# Antibody Fv design against a DUF2849 domain-containing protein

The target is a DUF2849 domain-containing protein from Alphaproteobacteria.

Target sequence: MNDVTEDCSEYVVTANEVLSGDTVFRAADDEWVRGIDAAAVLKCEDTGFVALGEAQKDEHANIVMGAYLVEVSREGGAIRPVHIRERIRALGPTVRADLARAAQGFSTSEVVDQ

Starting Fv, numbered sequentially along each chain, with H: marking heavy-chain residues, L: light-chain residues and no prefix the target's: VH: QVQLQESGPGLVAPSQSLSITCTVSGFSLTSYAVNWVRQPPGKGLEWLGMILASGRTFYNSALKSRLSISKDNSKSQVFLKMNSLHTDDTARYYCARTWKFTMGYWGQGTTLTVSS VL: DIVLTQSPASLSASVGETVTITCRASGNIGYNLAWYQQKQGKSPQLLVYSADNLRDGVPSRFSGSGSGTQYSLKINSLQPEDFGSYYCQHHYGYSTTFGGGTKLEIK

Backbone model:
Amino acid sequence: MNDVTEDCSEYVVTANEVLSGDTVFRAADDEWVRGIDAAAVLKCEDTGFVALGEAQKDEHANIVMGAYLVEVSREGGAIRPVHIRERIRALGPTVRADLARAAQGFSTSEVVDQ
Amino acid sequence: QVQLQESGPGLVAPSQSLSITCTVSGFSLTSYAVNWVRQPPGKGLEWLGMILASGRTFYNSALKSRLSISKDNSKSQVFLKMNSLHTDDTARYYCARTWKFTMGYWGQGTTLTVSS
Amino acid sequence: DIVLTQSPASLSASVGETVTITCRASGNIGYNLAWYQQKQGKSPQLLVYSADNLRDGVPSRFSGSGSGTQYSLKINSLQPEDFGSYYCQHHYGYSTTFGGGTKLEIK
Repeated sequence: MNDVTEDCSEYVVTANEVLSGDTVFRAADDEWVRGIDAAAVLKCEDTGFVALGEAQKDEHANIVMGAYLVEVSREGGAIRPVHIRERIRALGPTVRADLARAAQGFSTSEVVDQ
Repeated sequence: QVQLQESGPGLVAPSQSLSITCTVSGFSLTSYAVNWVRQPPGKGLEWLGMILASGRTFYNSALKSRLSISKDNSKSQVFLKMNSLHTDDTARYYCARTWKFTMGYWGQGTTLTVSS
Repeated sequence: DIVLTQSPASLSASVGETVTITCRASGNIGYNLAWYQQKQGKSPQLLVYSADNLRDGVPSRFSGSGSGTQYSLKINSLQPEDFGSYYCQHHYGYSTTFGGGTKLEIK
């Protein structure tokens, strides 16, 4: 095996639903869901390029807008964006408030407040 | 160490076809996509197309009718073919491997001159 | 297709100055924007990926910012080796395009 690294990062496709403006994520079978934990996780670049191209068809059909890939990781089995801005977009302030309240008695992936 | 190197004919007459080979090392073509980009003298970069690890291809829509990208995984080679050459196709041609959906590794490029 | 408009097309600056180059996308591309540096006679080199992530080995005086349709590359404390051309590039969906480029000349 050649010494090739870092290329199997994980991604999800996200967009905004045109009618509501809500943040959505692409699930299996071409559905759009509001919970990131229901999103299809795409491994490595090929699946990412293909999935993004399929999402653009829904963008051209005015179902969603601004489709793009977000790098994610697994934190206790949960799908979490790597970058804080995307994490807030996915989880919202209410989810962060719940995590902050829970963190008074816990110390886990709640460091998402990064 | 990831390396890419382009080789081509250098000089071609108008209306003929171009064939450029990108020879890669330090990675497998079954794991990474490769892009083709050109740059006319004194001008900017123009994306031509790419071939995915799976072999699927995508092309610049303005040039799609004249382009063909293929590869031979066992020889670690990617091929760019362009038909119906015009003097405006004179450029330096690069191949580049993807990295985080960008072009993270570039060849040195090879110059094609289209001249009668 | 997404069109990227870079500005300025060229600029001159002195060593030690701070410069900003902008890239505007014709449609929302989120964070799918990269910046490249090309020195005279050389291949392009990736500087910034995903709008604001600096590639390892790139000097910290470079920074990217923006999302959606507006993006910037900032170079603090310009050095002699920074002159050359800079290109933005989107990697949105099946295709990609480059901006028209910005030529940076050191006075």

All structures and effects described here are unverified predictions from a structural model, not measurements.

## 1. Variant at H:32 and L:93

For H:p.Tyr32Asn with L:p.Gly93Lys, predicted affinity is down. In the starting design, H:Tyr32 of CDR-H1 rests against target Asp7, while L:Gly93 of CDR-L3 skims the helix bearing Phe49, Leu52, Gly53 and Gln56. A long lysine may be hard to fit there, but the variant has no reliable pose in which to check. Neither substitution is kept.

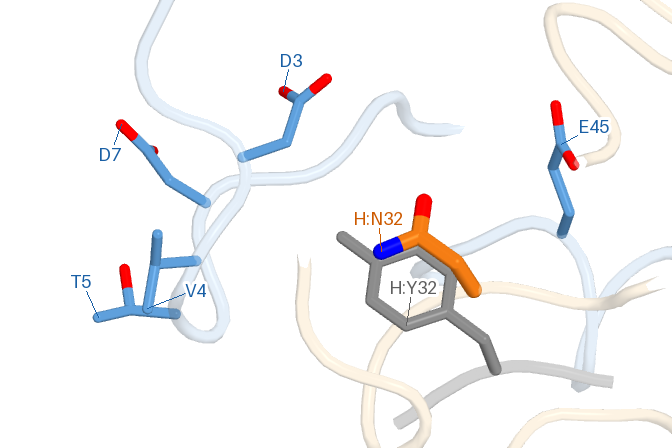
H:p.Tyr32Asn near target Asp7 and Glu45, with the old side chain gray, the new one orange and target residues blue. Here and below, any dashes link polar atoms that lie close in one sampled model; the text goes by what most predictions agree on, which may be fewer bonds.

## 2. Variant at H:53, H:97 and H:99

Once H:p.Ala53Trp, H:p.Arg97Tyr and H:p.Trp99Lys are introduced, the binder is predicted to hold the target more loosely. H:Ala53 in CDR-H2 normally hydrogen-bonds to Asp46 through its backbone. In CDR-H3, H:Arg97 has no steady target contact and H:Trp99 brushes Glu6, Asp7 and Glu45. The model cannot place this variant confidently, so the cause stays open and all three are dropped.

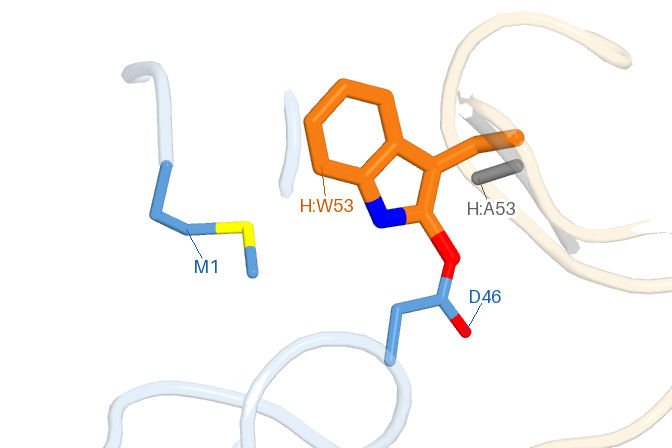
H:p.Ala53Trp with target Met1 and Asp46.

## 3. Variant at L:93 and L:94

Binding-wise, the variant with L:p.Gly93Thr and L:p.Tyr94Asp is predicted to be about unchanged. L:Thr93 only grazes the helix, and L:Asp94 gives up the tyrosine's packing against Gly53. Elsewhere, H:Lys100 gains a salt bridge to Glu71 and H:Ala33 a backbone hydrogen bond to Glu45, while H:Lys100 and H:Phe101 lose theirs to Glu45. These shifts may cancel, and the starting sequence remains the working design.

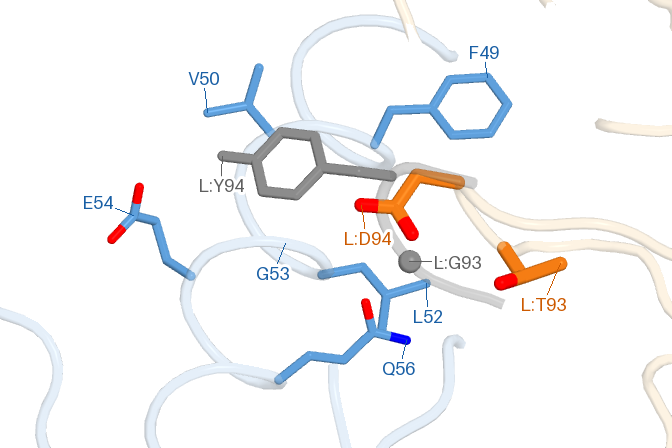
L:p.Tyr94Asp and L:p.Gly93Thr beside target Phe49, Gly53 and Gln56.

## 4. Variant at L:94

With L:p.Tyr94Phe in place, the target is predicted to be engaged about as well as by the working design. The ring still lies against Gly53 and now also meets Val50. The hydroxyl appears dispensable on this nonpolar stretch of helix, but removing it brings no clear benefit, so tyrosine stays.

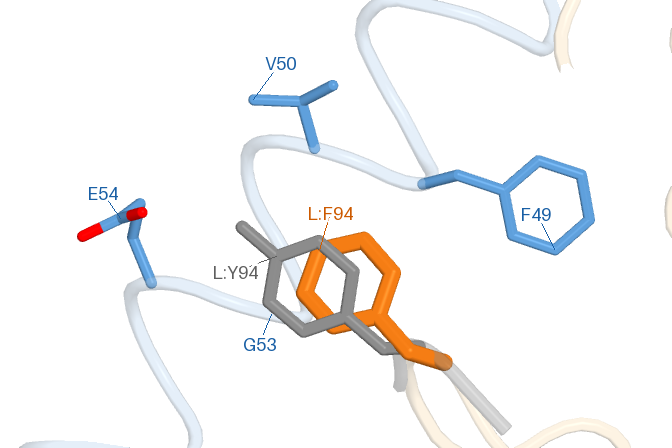
L:p.Tyr94Phe beside target Val50 and Gly53.

## 5. Variant at H:101, L:31 and L:93

Combining H:p.Phe101Tyr, L:p.Tyr31Phe and L:p.Gly93Pro gives a predicted affinity loss. H:Phe101 of CDR-H3 nestles among Tyr11, Glu45, Gly48, Phe49 and Leu69, a largely nonpolar pocket between helix and strands. L:Tyr31 of CDR-L1 lies against Arg85 and Glu86, hydrogen-bonding to the former. Adding a hydroxyl in the pocket, removing one beside Arg85 or stiffening CDR-L3 could each hurt. No dependable pose emerges, and the set is discarded.

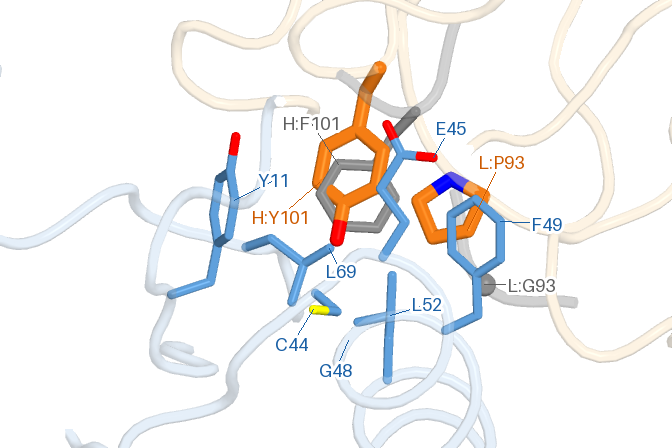
H:p.Phe101Tyr and L:p.Gly93Pro with target Tyr11, Phe49, Leu52 and Leu69.

## 6. Variant at L:31

With L:p.Tyr31Arg in place, the binder is predicted to outperform the working design. The local contacts do not explain this: the arginine lies against Arg85, bringing like charges together, and loses the tyrosine's hydrogen bond and its contact with Glu86.

The benefit may arise elsewhere. H:Lys100 forms a salt bridge with Glu71, and L:Tyr94 settles against Val50 and hydrogen-bonds to its backbone, although L:Tyr92 leaves Ala67. L:Arg31 enters the working design.

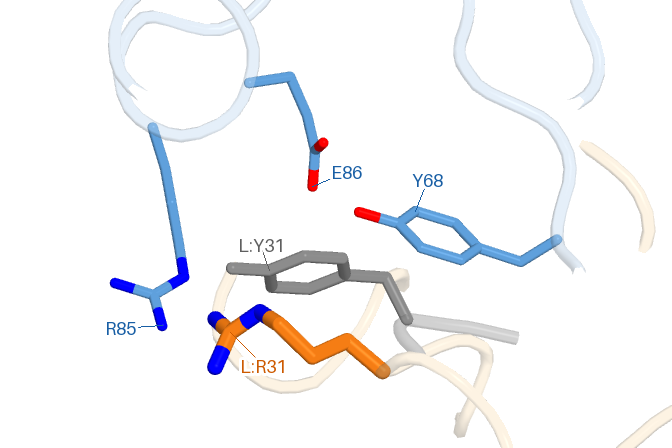
L:p.Tyr31Arg with target Tyr68, Arg85 and Glu86.

## 7. Variant at H:52 and L:28

For H:p.Leu52Ser with L:p.Asn28Arg, predicted affinity is sharply down. H:Leu52 of CDR-H2 covers Asp46 and Phe49, and L:Asn28 of CDR-L1 sits against loop residue Gly66. Serine would offer Phe49 much less nonpolar surface, and arginine may crowd the loop. With the pose uncertain, both explanations are tentative, and neither substitution is retained.

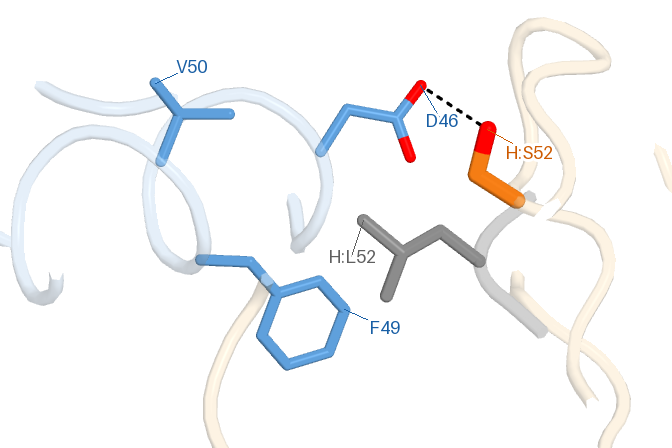
H:p.Leu52Ser near target Asp46, Phe49 and Val50.

## 8. Variant at L:30

Once L:p.Gly30Ser is introduced, the binder is expected to bind more loosely. L:Gly30 makes only glancing contact with Gly66 and Tyr68, yet this small addition leaves the model without a trustworthy pose. CDR-L1 may need glycine's backbone freedom or its lack of bulk. Glycine stays.

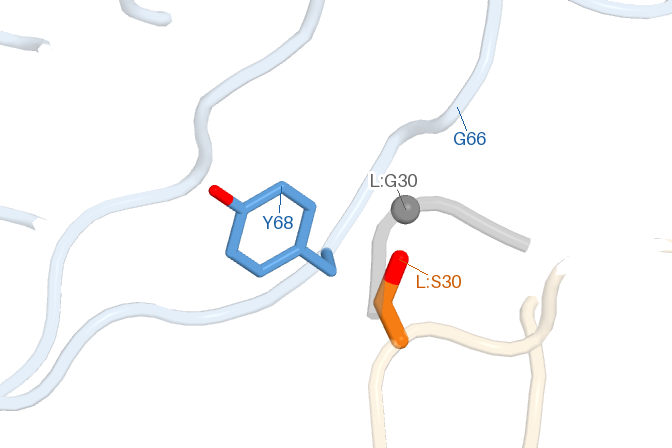
L:p.Gly30Ser near target Gly66 and Tyr68.

## 9. Variant at H:53, H:101 and L:49

Binding-wise, the variant with H:p.Ala53Leu, H:p.Phe101Tyr and L:p.Tyr49Arg is predicted to be impaired. H:Leu53 keeps the backbone bond to Asp46 and adds packing. H:Tyr101 fills the same pocket and hydrogen-bonds to the Cys44 backbone. Framework position L:49 trades a faint touch on His83 for a salt bridge to Glu71.

However, L:Asn28 loses Gly66, L:Arg31 loses its packing with Arg85, and L:Tyr94 loses its bond to Val50. Local gains may come at the expense of the light chain's fit. The working design stands.

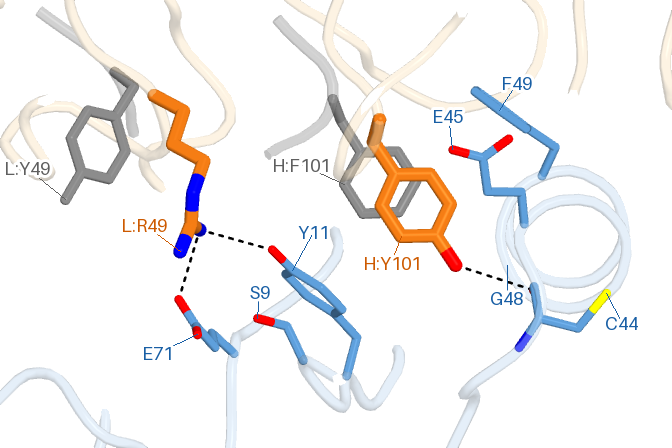
H:p.Phe101Tyr and L:p.Tyr49Arg with target Tyr11, Cys44, Phe49 and Glu71.

## 10. Variant at L:53 and L:94

With L:p.Asn53Ile and L:p.Tyr94Phe in place, the target is predicted to be engaged better than by the working design. In CDR-L2, L:Ile53 sets a branched nonpolar side chain against loop residue His83, which asparagine scarcely reaches. L:Phe94 stays on Val50 and Gly53 while giving up hydrogen bonds to the Val50 backbone and Glu54. Phenylalanine alone is neutral in variant 4, which points toward the isoleucine, though the background differs. Both are carried forward.

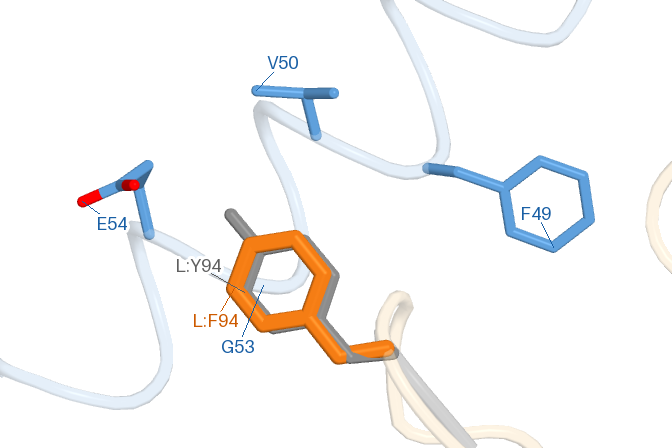
L:p.Tyr94Phe alongside target Val50, Gly53 and Glu54.

## 11. Variant at H:32, H:99 and L:96

Combining H:p.Tyr32Ser, H:p.Trp99Asp and L:p.Thr96Tyr gives a predicted affinity gain. The two heavy-chain rings have only marginal contacts by this stage. H:Ser32 makes no lasting contact, and H:Asp99 sits near the like charge of Glu45. L:Tyr96 reaches Phe49, where threonine has no steady contact.

The pose shifts: H:Phe58 meets Phe49, H:Lys100 hydrogen-bonds through its backbone to Glu45, and L:Asn32 bonds to the Ala67 backbone. H:Leu52 slips off Phe49, and hydrogen bonds from H:Ala33 to Glu45 and H:Ser54 to Asp46 are lost. Aromatic enclosure of Phe49 plausibly helps, but no substitution is isolated. All three join the working design.

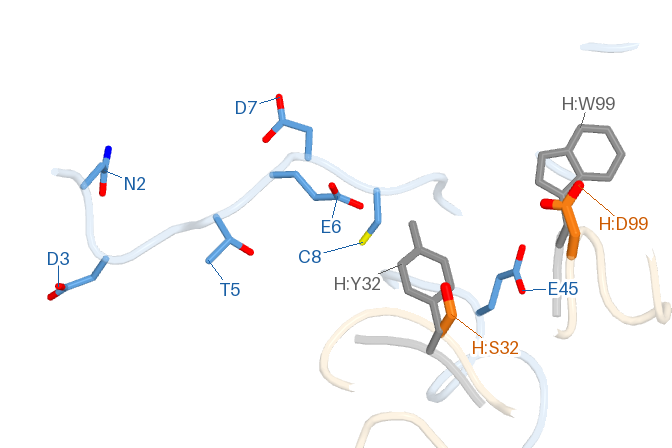
H:p.Tyr32Ser and H:p.Trp99Asp near target Glu6, Asp7 and Glu45.

## 12. Variant at H:52 and H:101

With H:p.Leu52His and H:p.Phe101Tyr in place, the binder is predicted to underperform the working design by a wide margin. The substitutions add polarity where H:Leu52 meets Asp46 and where H:Phe101 fills its pocket, and the resulting pose is unreliable. This is the third loss involving H:Tyr101 and the second involving replacement of H:Leu52, always alongside other changes. Both original residues stay.

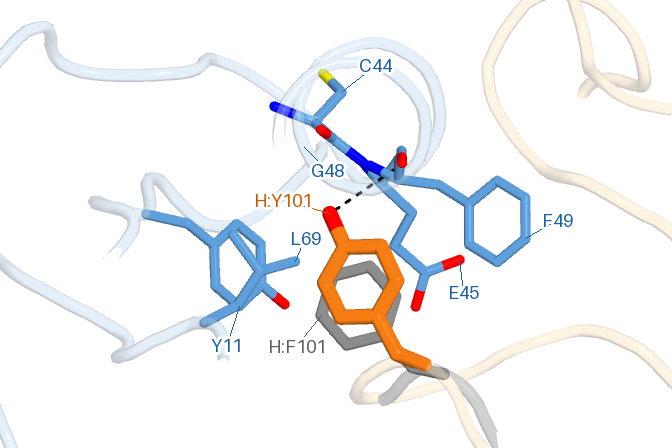
H:p.Phe101Tyr among target Tyr11, Glu45, Phe49 and Leu69.

## 13. Variant at H:102 and L:95

For H:p.Thr102Ser with L:p.Ser95Thr, predicted affinity is up. Position H:102 has no stable target contact before or after, and L:95 remains at the fringe of Phe49. The contacts offer no explanation, although moving these methyl groups might subtly reshape CDR-H3 and CDR-L3. Both substitutions are kept.

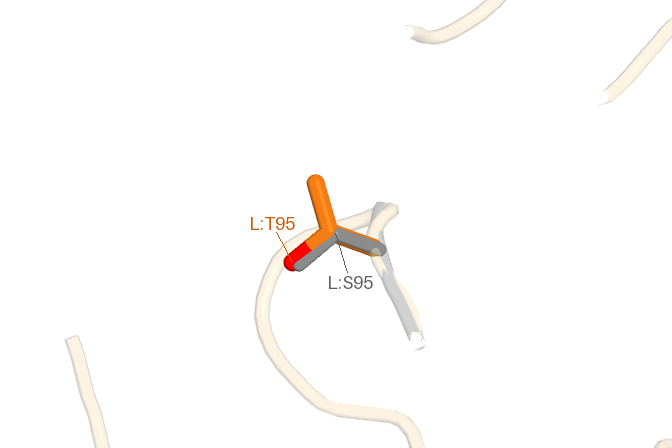
L:p.Ser95Thr, with no target residue close enough to be drawn.

## 14. Variant at L:94

Once L:p.Phe94Tyr is introduced, the binder is expected to bind about as before. Either ring lies along Phe49, Val50, Gly53 and Glu54, and the hydroxyl adds hydrogen bonds to the backbone and side chain of Glu54. These may merely replace bonds to water, consistent with variant 4. Phenylalanine remains.

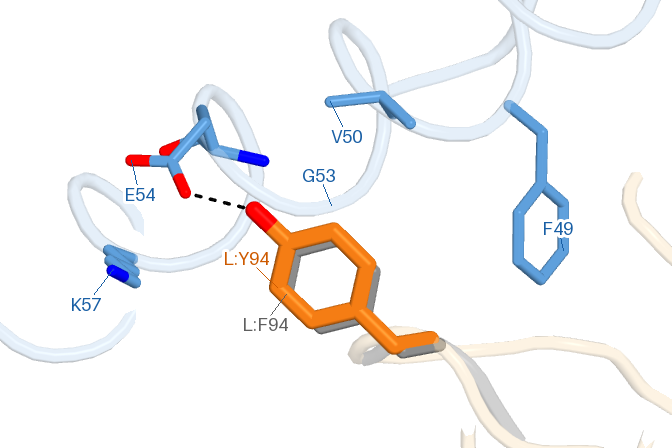
L:p.Phe94Tyr along target Phe49, Val50, Gly53 and Glu54.

## 15. Variant at H:99, L:31 and L:32

Binding-wise, the variant with H:p.Asp99His, L:p.Arg31Gln and L:p.Asn32Gln is predicted to be severely impaired. It removes the like-charge pairings with Glu45 and Arg85, but H:His99 hardly reaches Glu45 and L:Gln31 only brushes Tyr68 and Arg85. L:Gln32 keeps the bond to the Ala67 backbone while losing its packing against Tyr68.

H:Lys100 gains packing with Glu71, but L:Phe94 pulls away from Val50 and Glu54. The lost light-chain packing seems to outweigh any electrostatic relief, and the set is dropped.

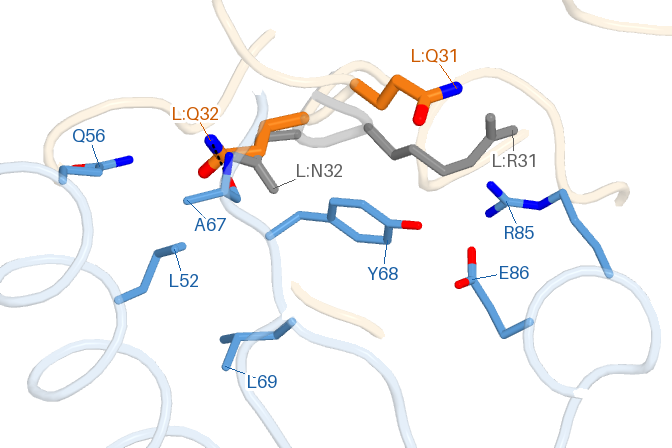
L:p.Asn32Gln and L:p.Arg31Gln near target Ala67, Tyr68 and Arg85.

## 16. Variant at L:31 and L:96

With L:p.Arg31Trp and L:p.Tyr96Trp in place, the target is predicted to be engaged far worse than by the working design. L:Trp31 still meets Tyr68 and Arg85, adding a hydrogen bond to Tyr68, and L:Trp96 still meets Phe49. H:Thr98 gains contact with Glu45 as L:Phe94 loses Glu54. These modest changes do not account for so large a drop, though the bulky indoles may strain the fit. Neither is kept.

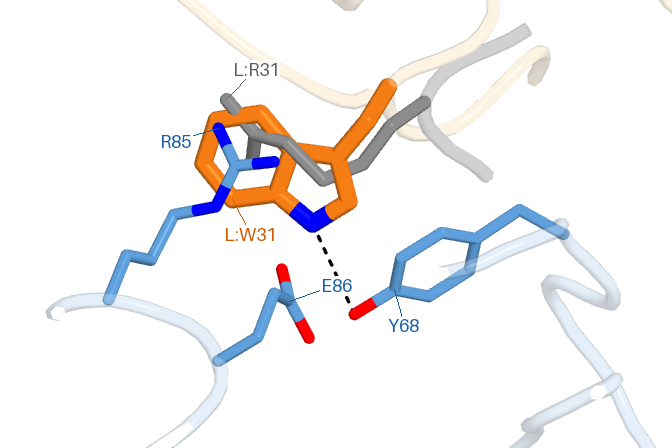
L:p.Arg31Trp with target Tyr68, Arg85 and Glu86.

## 17. Variant at H:33, H:99 and L:94

Combining H:p.Ala33Leu, H:p.Asp99Phe and L:p.Phe94Pro gives a large predicted affinity loss. H:Leu33 presses against Glu45 and Asp46, where alanine only skims Asp46, and H:Phe99 makes little contact with Glu45. H:Thr98 and H:Phe101 gain hydrogen bonds to Glu45, and H:Ala53 gains packing with Asp46, while H:Ser54 loses its backbone bond there.

L:Pro94 abandons the ring's broad contact with the helix, leaving a faint touch on Phe49. Since aspartate is tolerated here in variant 3, proline's backbone constraint or the heavy-chain changes may also matter. The working design is unchanged.

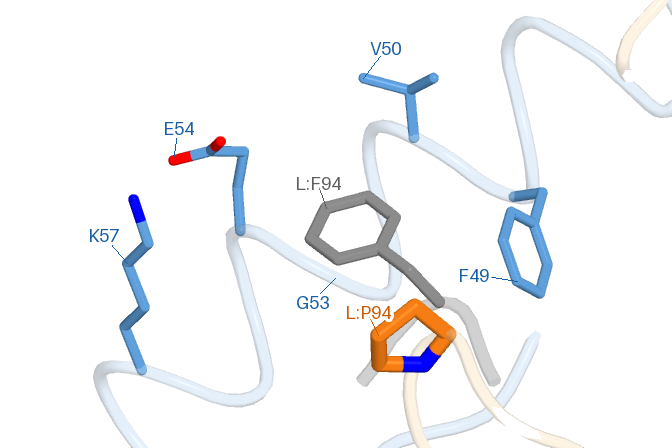
L:p.Phe94Pro near target Phe49, Val50, Gly53 and Glu54.

## 18. Variant at H:50, L:52 and L:94

With H:p.Met50Ile, L:p.Asp52Ser and L:p.Phe94Lys in place, the binder is predicted to fall far short of the working design. The shorter, branched H:Ile50 loses methionine's contact with Phe49, and L:Ser52 forfeits the aspartate's salt bridge to Arg85. L:Lys94 still lies along Phe49, Val50 and Gly53 and forms a salt bridge with Glu54, which apparently cannot compensate. All three are discarded.

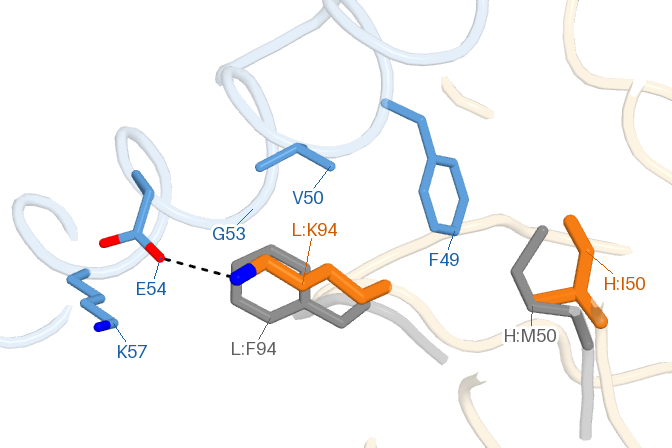
L:p.Phe94Lys and H:p.Met50Ile with target Phe49, Val50 and Glu54.

## The final design

The best design overall is variant 13, which has a confidently modelled interface and is predicted to bind far better than the start. It carries H:p.Tyr32Ser, H:p.Trp99Asp, H:p.Thr102Ser, L:p.Tyr31Arg, L:p.Asn53Ile, L:p.Tyr94Phe, L:p.Ser95Thr and L:p.Thr96Tyr.

Final sequence: VH: QVQLQESGPGLVAPSQSLSITCTVSGFSLTSSAVNWVRQPPGKGLEWLGMILASGRTFYNSALKSRLSISKDNSKSQVFLKMNSLHTDDTARYYCARTDKFSMGYWGQGTTLTVSS VL: DIVLTQSPASLSASVGETVTITCRASGNIGRNLAWYQQKQGKSPQLLVYSADILRDGVPSRFSGSGSGTQYSLKINSLQPEDFGSYYCQHHYGFTYTFGGGTKLEIK

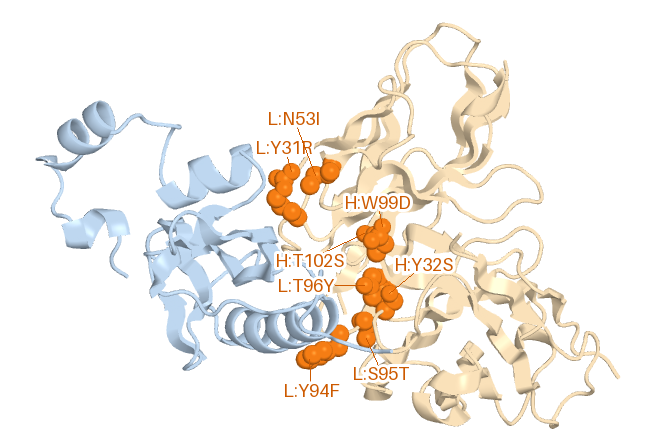
The whole final complex, with the target pale blue, the binder pale orange and side chains that differ from the start as orange spheres.

## What the target wants from a binder

The predictions favor nonpolar and aromatic side chains around target Phe49, supplied by H:Met50, H:Leu52, H:Phe58, H:Phe101, L:Phe94 and L:Tyr96. H:Phe101 also reaches Tyr11 and Leu69, while phenylalanine and tyrosine serve equally at L:94.

Around this core, they favor backbone hydrogen bonds from H:Ala53 and H:Ser54 to Asp46, H:Lys100 to Glu45, and L:Gly93 to Gln56. Side chains add a hydrogen bond from L:Tyr92 to Glu59 and salt bridges from H:Lys100 to Glu71 and L:Asp52 to Arg85. L:Arg31 and L:Asn32 cover Tyr68, with the asparagine also bonding to the Ala67 backbone, and nonpolar L:Ile53 rests on His83.

The predictions argue against replacing L:Gly30 with serine. Less certainly, because these changes only appear in combinations, they disfavor tyrosine at H:101, polar residues at H:52, larger residues at H:53, proline at L:93 or L:94, and tryptophan at L:31 or L:96. Variants that remove the like-charge pairings at L:Arg31 or H:Asp99 also fare poorly. Overall, the model favors preserving the fit across both chains over adding an individual hydrogen bond or salt bridge.